Scientist: What surface does this binder cover?

Colleague: A mostly helical face of a MurR/RpiR family transcriptional regulator from Macrococcus, where leucine, methionine and histidine side chains lie among charged ones. The design is a 94-residue minibinder. All the structures and binding effects we discuss are computed, with none measured in a laboratory.

Scientist: Here is the target sequence: MSMPIVLNQLQSIEHLLSPVEKRIAALIKESPLDFATLPGKTLAVQAEVSESALVRFSQRIGFSGLREMKLVLMRDLHMLEHEIQLRQKTDSTSALIHQTFNGMQEALKRTERLLDFKQIDGAAEVIELEKRVLIYCQTDQISVALDFKLRLAEIGISCDIVQTYERYLKLASYFKVVMMMDEYKPEQPLSSHQTLIMLGHQVSPRAQVNLLSSYEQDMTSRLVQHAVIDVLYIKIRHLQSIT

And here is the starting binder: MSASEIYDMFANGLVDAMLEILDDDDEDDALADFRDLLDDIEAQFQRALRDNRDGFDEEDFEEALEAFFNLLDHFFDAFLAFLDDDFDDDDRRR

Modelled complex:
Amino acid sequence: MSMPIVLNQLQSIEHLLSPVEKRIAALIKESPLDFATLPGKTLAVQAEVSESALVRFSQRIGFSGLREMKLVLMRDLHMLEHEIQLRQKTDSTSALIHQTFNGMQEALKRTERLLDFKQIDGAAEVIELEKRVLIYCQTDQISVALDFKLRLAEIGISCDIVQTYERYLKLASYFKVVMMMDEYKPEQPLSSHQTLIMLGHQVSPRAQVNLLSSYEQDMTSRLVQHAVIDVLYIKIRHLQSIT
Amino acid sequence: MSASEIYDMFANGLVDAMLEILDDDDEDDALADFRDLLDDIEAQFQRALRDNRDGFDEEDFEEALEAFFNLLDHFFDAFLAFLDDDFDDDDRRR
Repeated sequence: MSMPIVLNQLQSIEHLLSPVEKRIAALIKESPLDFATLPGKTLAVQAEVSESALVRFSQRIGFSGLREMKLVLMRDLHMLEHEIQLRQKTDSTSALIHQTFNGMQEALKRTERLLDFKQIDGAAEVIELEKRVLIYCQTDQISVALDFKLRLAEIGISCDIVQTYERYLKLASYFKVVMMMDEYKPEQPLSSHQTLIMLGHQVSPRAQVNLLSSYEQDMTSRLVQHAVIDVLYIKIRHLQSIT
Repeated sequence: MSASEIYDMFANGLVDAMLEILDDDDEDDALADFRDLLDDIEAQFQRALRDNRDGFDEEDFEEALEAFFNLLDHFFDAFLAFLDDDFDDDDRRR
């Protein structure tokens, strides 16, 4: 558990927050333990929001109310602190191997819980139908994009990868399917005939398909995205086998 | 079981138990129930660590206890804050 559930949920909708919700999120990020322990009245004053706004925000990010959100946040913060203290005692290569693999296993479990089979089905269907995909990918995730391109080529599906907005604009009109592999994207104009697939830890309300993975750091982020495209590739092959 | 696994198990149980107490209709009963919860869960945690003692050394035992007591202190603060809250998080305020 490297990130509290509350913070992970905030990360997934950060770009969708209203001004009121942004003030609440800022309080949580700045002082999460204080947020978890302070009275709701105090939090409402500090964020300059109503107490009911705190409750509605808690419900929007998946909790029954403010009480549950605060208790879950507090639990996760203490679990993380205890885990860090244990890691500081163990510094051997054997412990490094064990900790690294445990972190990967937990990240894969988190992503499996987030990944919606309907989203995989939707992505696979449109990719197989159109046989052409444009991937917009920033530098950090290029290895995932290249792997997917190679896999798609093996099954007769064309894929182009662009890493700059300028190149995206030059190519976008030639593709009905666009996949974005970004944690953050500027709003992009897509025609009504185009399908946007997001791959990452953030939900886009403008995307027809969101292939959600857990928020992970560094190499673990690429690991969970590789797992998602593996599932997608297998589904596309399945669709091809029944036609 | 490792000390970390025992800690995680009791931390998860504490969230559920505290939410159940806060759903109680009577503030005085909730306070008494919470005190009983703290006494019971502390004793159970120490017993679980002792029953699994062969799985970790003395320093791990002592650190698990300290970490759990810090958790309990913060949960006590959160409980008091919930008793003082005016916003409607459950039906007992309506």

Each trial edits the parent sequence, meaning the best design so far. What happens with F75→W, in the binder's third helix?

Colleague: It gives a large predicted loss. F75 rests against target L71 and M74, and with tryptophan the binder cannot be placed reliably. The double ring is probably too bulky for this hydrophobic spot, so phenylalanine stays.

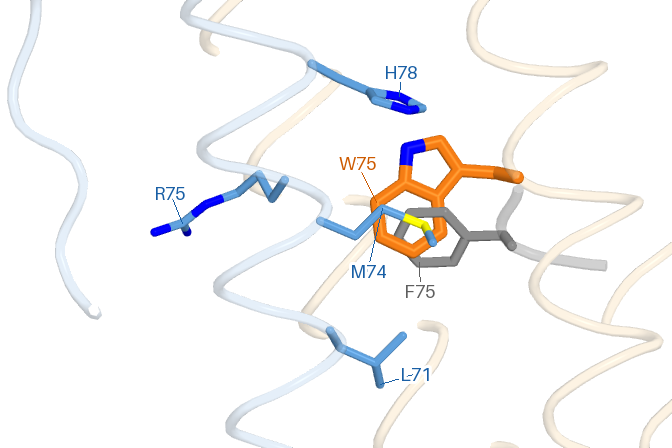
F75→W near target L71, M74, R75 and H78, with the old side chain gray, the new one orange and target residues blue. The close-ups each come from a single predicted structure, whose polar contacts are dashed; the text counts only contacts that most of the models share.

Scientist: What about D86→I, in the loop after that helix?

Colleague: That is predicted to bind worse. D86 forms a salt bridge with target K41, whereas isoleucine only grazes target R67. Losing the charge pair is a plausible cause, though contacts elsewhere change too. The edit is dropped.

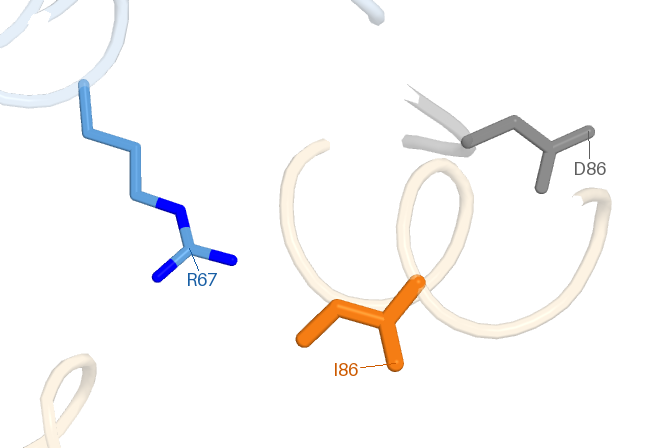
D86→I beside target R67, with the old binder overlaid on the new pose.

Scientist: And Y7→F, in the first helix?

Colleague: The calculation favors it, and it enters the parent sequence. Both rings lie against target H78, M79 and H82, so those contacts alone don't explain the gain. Removing the hydroxyl may spare the cost of partly burying a polar group. A salt bridge also appears between binder D23 and target R67.

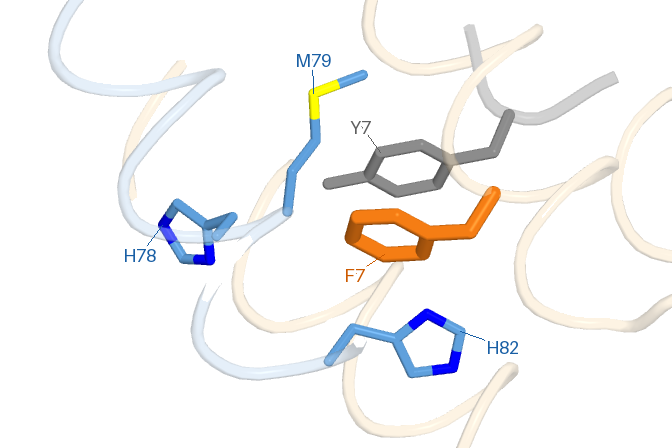
Y7→F with target H78, M79 and H82.

Scientist: How does F7→M fare at the same position?

Colleague: It is computed to be strongly unfavorable. Methionine keeps target M79 and H82 but loses H78, and the binder shifts, bringing its D16 near the like-charged target E68. A flexible chain apparently cannot replace the flat ring, so F7 remains.

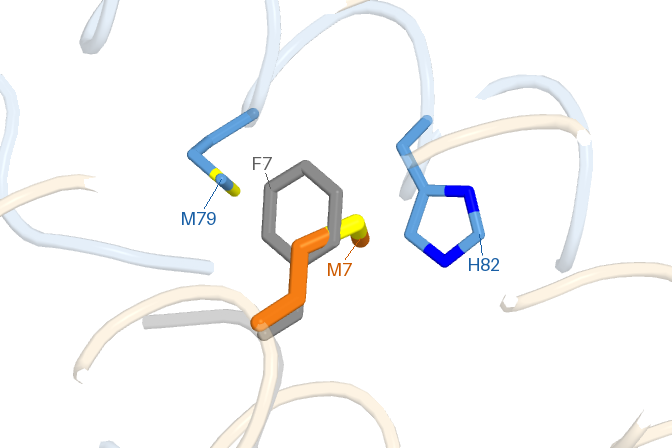
F7→M with target M79 and H82, the old binder superimposed on the new pose.

Scientist: Suppose we combine F7→L/L22→Q/F82→M.

Colleague: Predicted binding is far worse, and no dependable pose emerges. In the parent sequence, F7 meets target H78, M79 and H82, first-helix L22 meets target R67, and third-helix F82 covers target R67, K70 and L71. Removing two rings and making a leucine polar may erode the packing, but the blame cannot be divided.

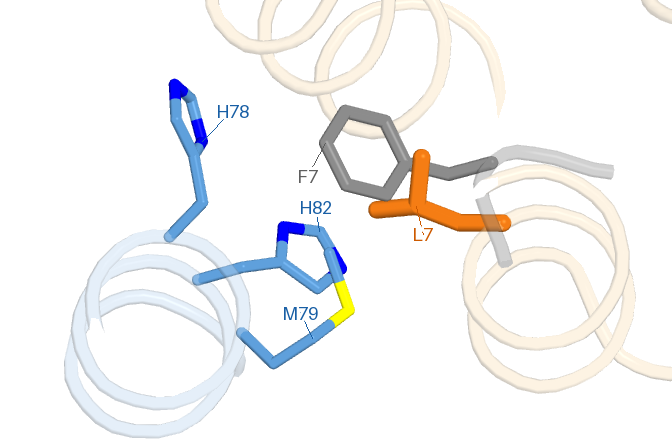
F7→L with target H78, M79 and H82.

Scientist: What does F82→T/R92→A do?

Colleague: This pair is heavily disfavored by the calculation, leaving the binder's position uncertain. R92, in the binder's tail, only brushes target V55, while F82 lies on target R67, K70 and L71. Shrinking that ring to a small polar threonine is the likelier cause, although the trial doesn't isolate it.

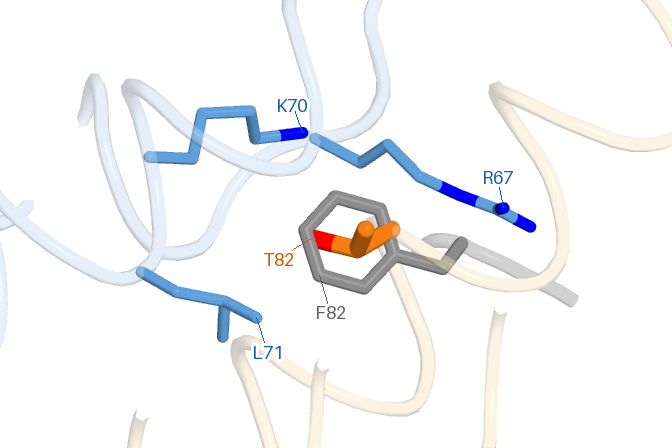
F82→T with target R67, K70 and L71.

Scientist: Back in the first helix, what about A11→W?

Colleague: It brings a large predicted loss. The alanine methyl sits against target R75, and the tryptophan variant has no convincing placement. I infer that there is too little room for so large a ring.

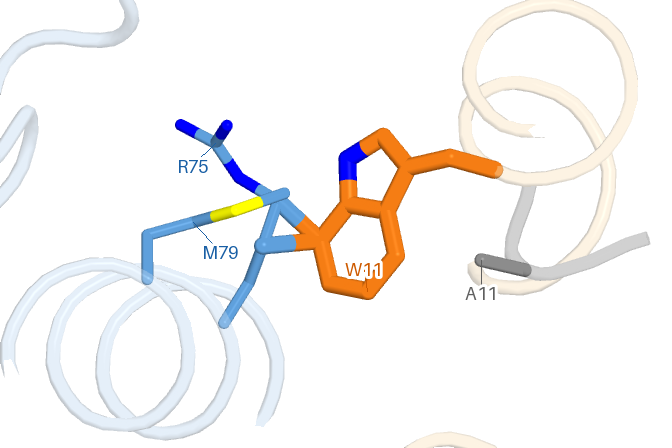
A11→W with target R75 and M79.

Scientist: And reversing a charge in the tail, with R93→D?

Colleague: Predicted binding is about the same, so the parent sequence stands. R93 only skims target V55, and aspartate makes no lasting contact. This position seems too peripheral for its charge to matter.

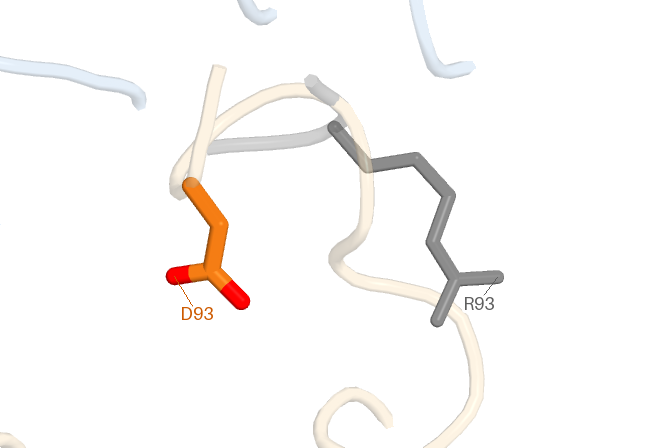
R93→D with the old binder overlaid on the new pose and no target residue near enough to draw.

Scientist: What comes of A11→L/A64→E/F82→S?

Colleague: Together they are computed to be very unfavorable. L11 keeps target R75 and adds M79, and third-helix E64 hydrogen-bonds to target H82, which alanine hardly reached. But S82 loses target L71 and scarcely meets R67 and K70, while binder F7 comes off target H78 and M79. The new contacts apparently cannot repay the lost aromatic packing.

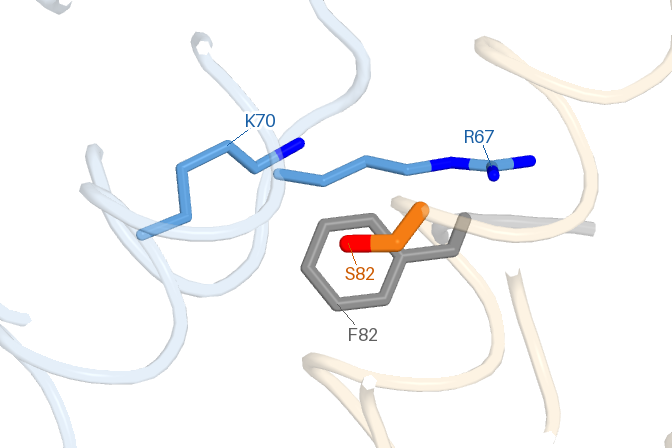
F82→S with target R67 and K70, the old binder superimposed on the new pose.

Scientist: How about M18→V/L19→H/F87→W?

Colleague: That design is predicted to bind far worse and lacks a trustworthy pose. First-helix M18 and L19 both cover target L71, with L19 also meeting target R67 and E68. Binder F87, in the tail, just grazes R67. A shorter valine and a more polar histidine may cover the target leucine poorly, though tryptophan could contribute too.

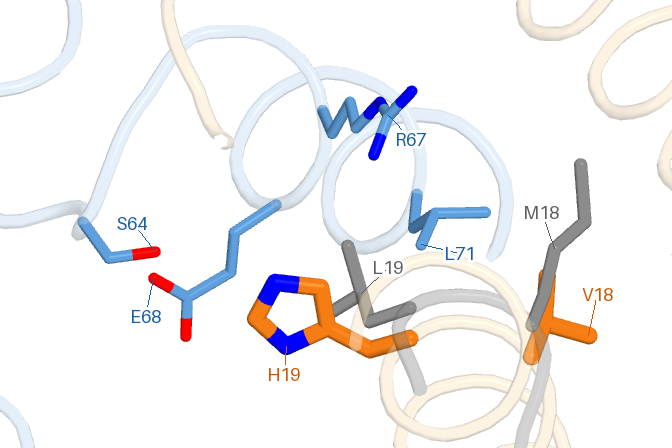
M18→V/L19→H with target S64, R67, E68 and L71.

Scientist: What happens with A81→G, in the third helix?

Colleague: The calculation is essentially indifferent, and alanine stays. Without the methyl, packing against target P39 fades to a light touch, and binder D23 loses its salt bridge to target R67. Neither contact appears essential.

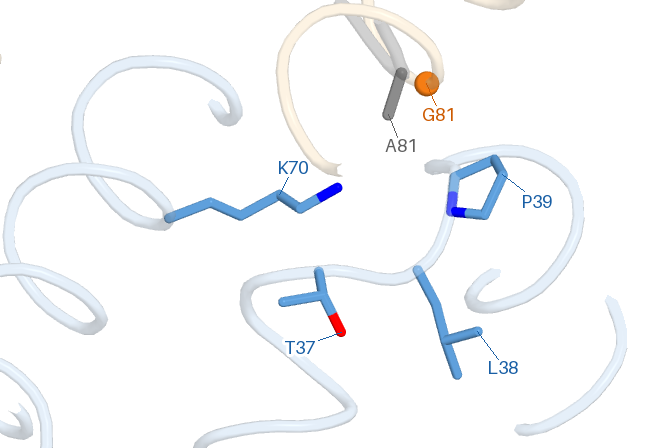
A81→G with target T37, L38, P39 and K70.

Scientist: And A78→Y/D84→F, in the same helix?

Colleague: The result is a large predicted loss. A78 lightly touches target A36, T37, L71 and M74. Tyrosine presses on the latter two, but the pose moves and binder H74 loses target L33. F84 finds no stable partner, where aspartate brushed target P39. The tyrosine may wedge the surfaces out of register, though the edits aren't separated.

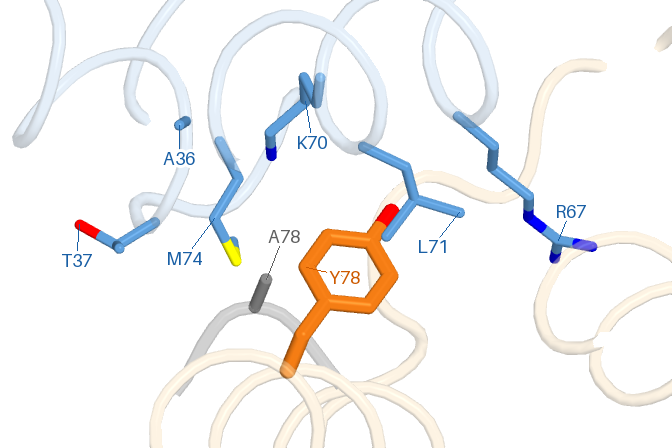
A78→Y with target A36, T37, R67, K70, L71 and M74.

Scientist: What about D57→G, in the loop before the third helix?

Colleague: Computed binding hardly changes, and the edit isn't kept. Neither residue holds a steady target contact in this comparison, which fits that result. Binder D23 again lets go of target R67 at no evident cost.

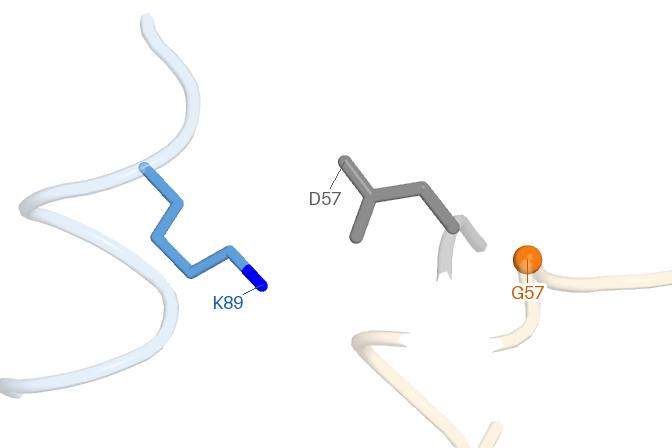
D57→G with target K89.

Scientist: And R92→M, in the tail?

Colleague: It is predicted to be neutral, so arginine remains. Its glancing contact with target V55 disappears and methionine makes no replacement, suggesting that this position contributes little.

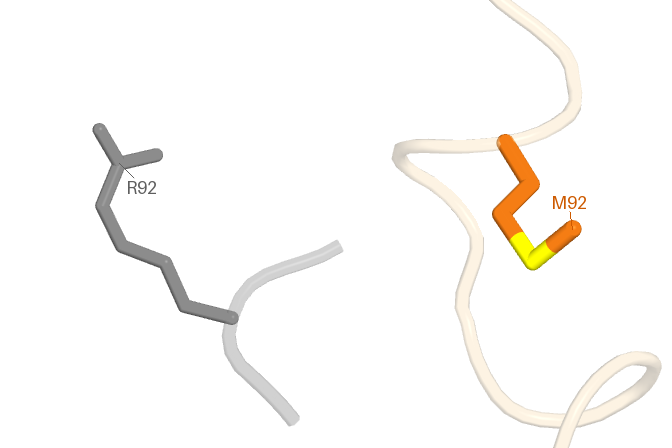
R92→M with the old binder overlaid on the new pose and no target residue within drawing range.

Scientist: How does A78→V/F82→I compare?

Colleague: It comes out level in the calculation and isn't carried forward. V78 settles against target A36, K70, L71 and M74, more closely than alanine did. I82 keeps target R67 and L71 but gives up K70. Binder D85 and D86 gain salt bridges to target K70 and R67, respectively. A somewhat larger hydrophobic residue may offset a smaller one a helical turn away.

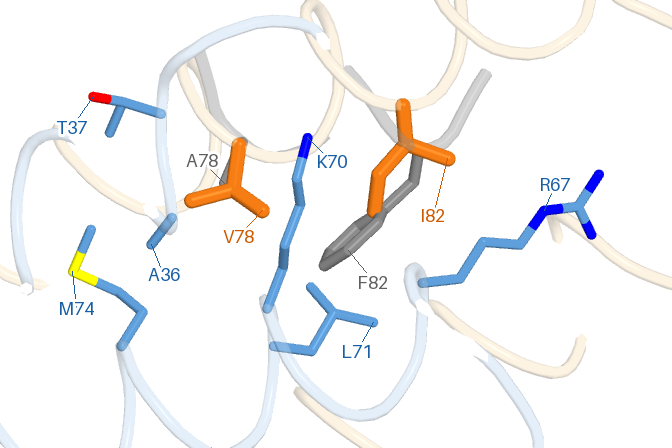
A78→V/F82→I with target A36, T37, R67, K70, L71 and M74.

Scientist: What about E63→R/F69→G, both in the third helix?

Colleague: That is a predicted gain, and both edits join the parent sequence. E63 only brushes target Q85 and L86, whereas the longer arginine donates a hydrogen bond to the Q85 backbone. Binder position 69 has no consistent target contact before or after. The new bond may help, but an indirect effect of glycine cannot be excluded.

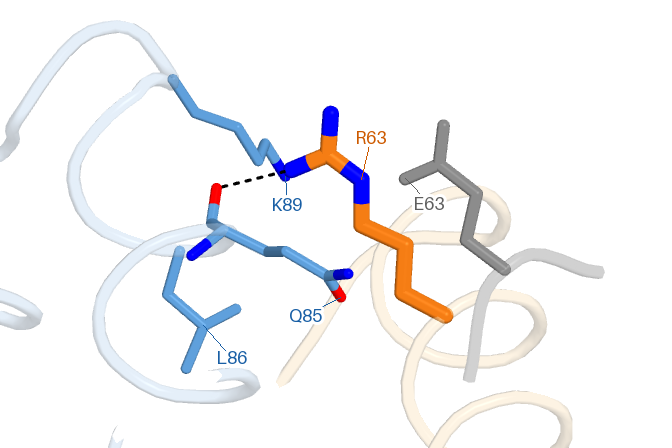
E63→R with target Q85, L86 and K89.

Scientist: And R63→I/N70→K/D77→L, along that helix?

Colleague: The set is computed to be favorable and is kept. I63 trades the backbone hydrogen bond for packing against target Q85, L86 and K89. Binder K70 grazes target H78, as asparagine did, and also Q85. L77 rests on target T37 as aspartate did, but without a charge to bury. Elsewhere, binder A78 gains target M74, while target R67 leaves binder L19 and L22 and meets binder D89. Better nonpolar contact is a reasonable explanation, with no single edit earning the credit.

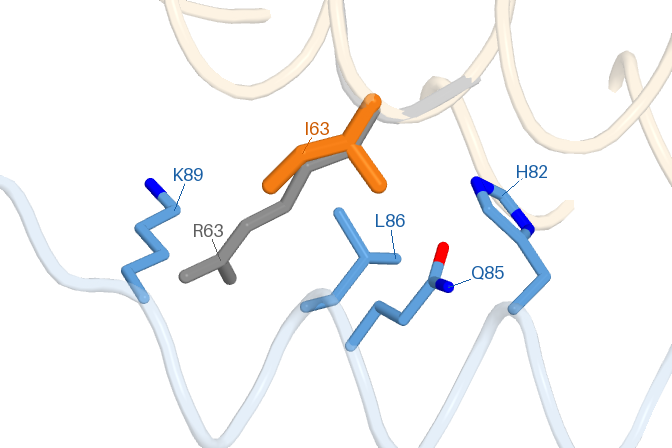
R63→I with target H82, Q85, L86 and K89, the old binder superimposed on the new pose.

Scientist: Which design is best overall?

Colleague: The one carrying Y7→F/E63→I/F69→G/N70→K/D77→L. It is predicted to bind far better than the start, with a confidently modelled interface. Its sequence is: MSASEIFDMFANGLVDAMLEILDDDDEDDALADFRDLLDDIEAQFQRALRDNRDGFDEEDFEIALEAFGKLLDHFFLAFLAFLDDDFDDDDRRR

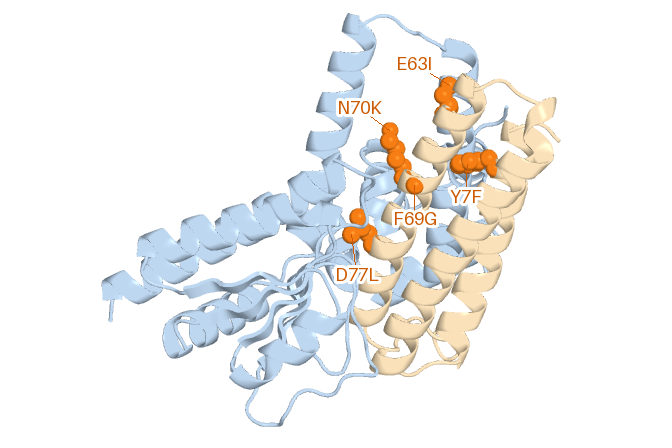
The whole final complex, with the target pale blue, the binder pale orange and side chains that differ from the start as orange spheres.

Scientist: So what does this target want from a binder?

Colleague: The predictions favor a closely fitted hydrophobic center. Binder V15, M18, L19, F75 and F82 surround target L71, while binder H74 lies against target M74 and hydrogen-bonds to target H78. At binder position 7, facing target H78, M79 and H82, phenylalanine is preferred over tyrosine and methionine. Position 82 suits phenylalanine, or isoleucine alongside V78. Isoleucine at 63 and leucine at 77 belong to a favored combination.

Around that center, the predictions favor keeping binder D86 paired with target K41. The best model also has binder N12 hydrogen-bonded to target R75, and binder D57 and D60 paired with target K89. The calculations argue against tryptophan at binder positions 11 and 75. Less certainly, because other edits came along, they discourage tyrosine at 78 and small polar residues at 82. The edits made alone at tail positions 92 and 93 offer no predicted benefit.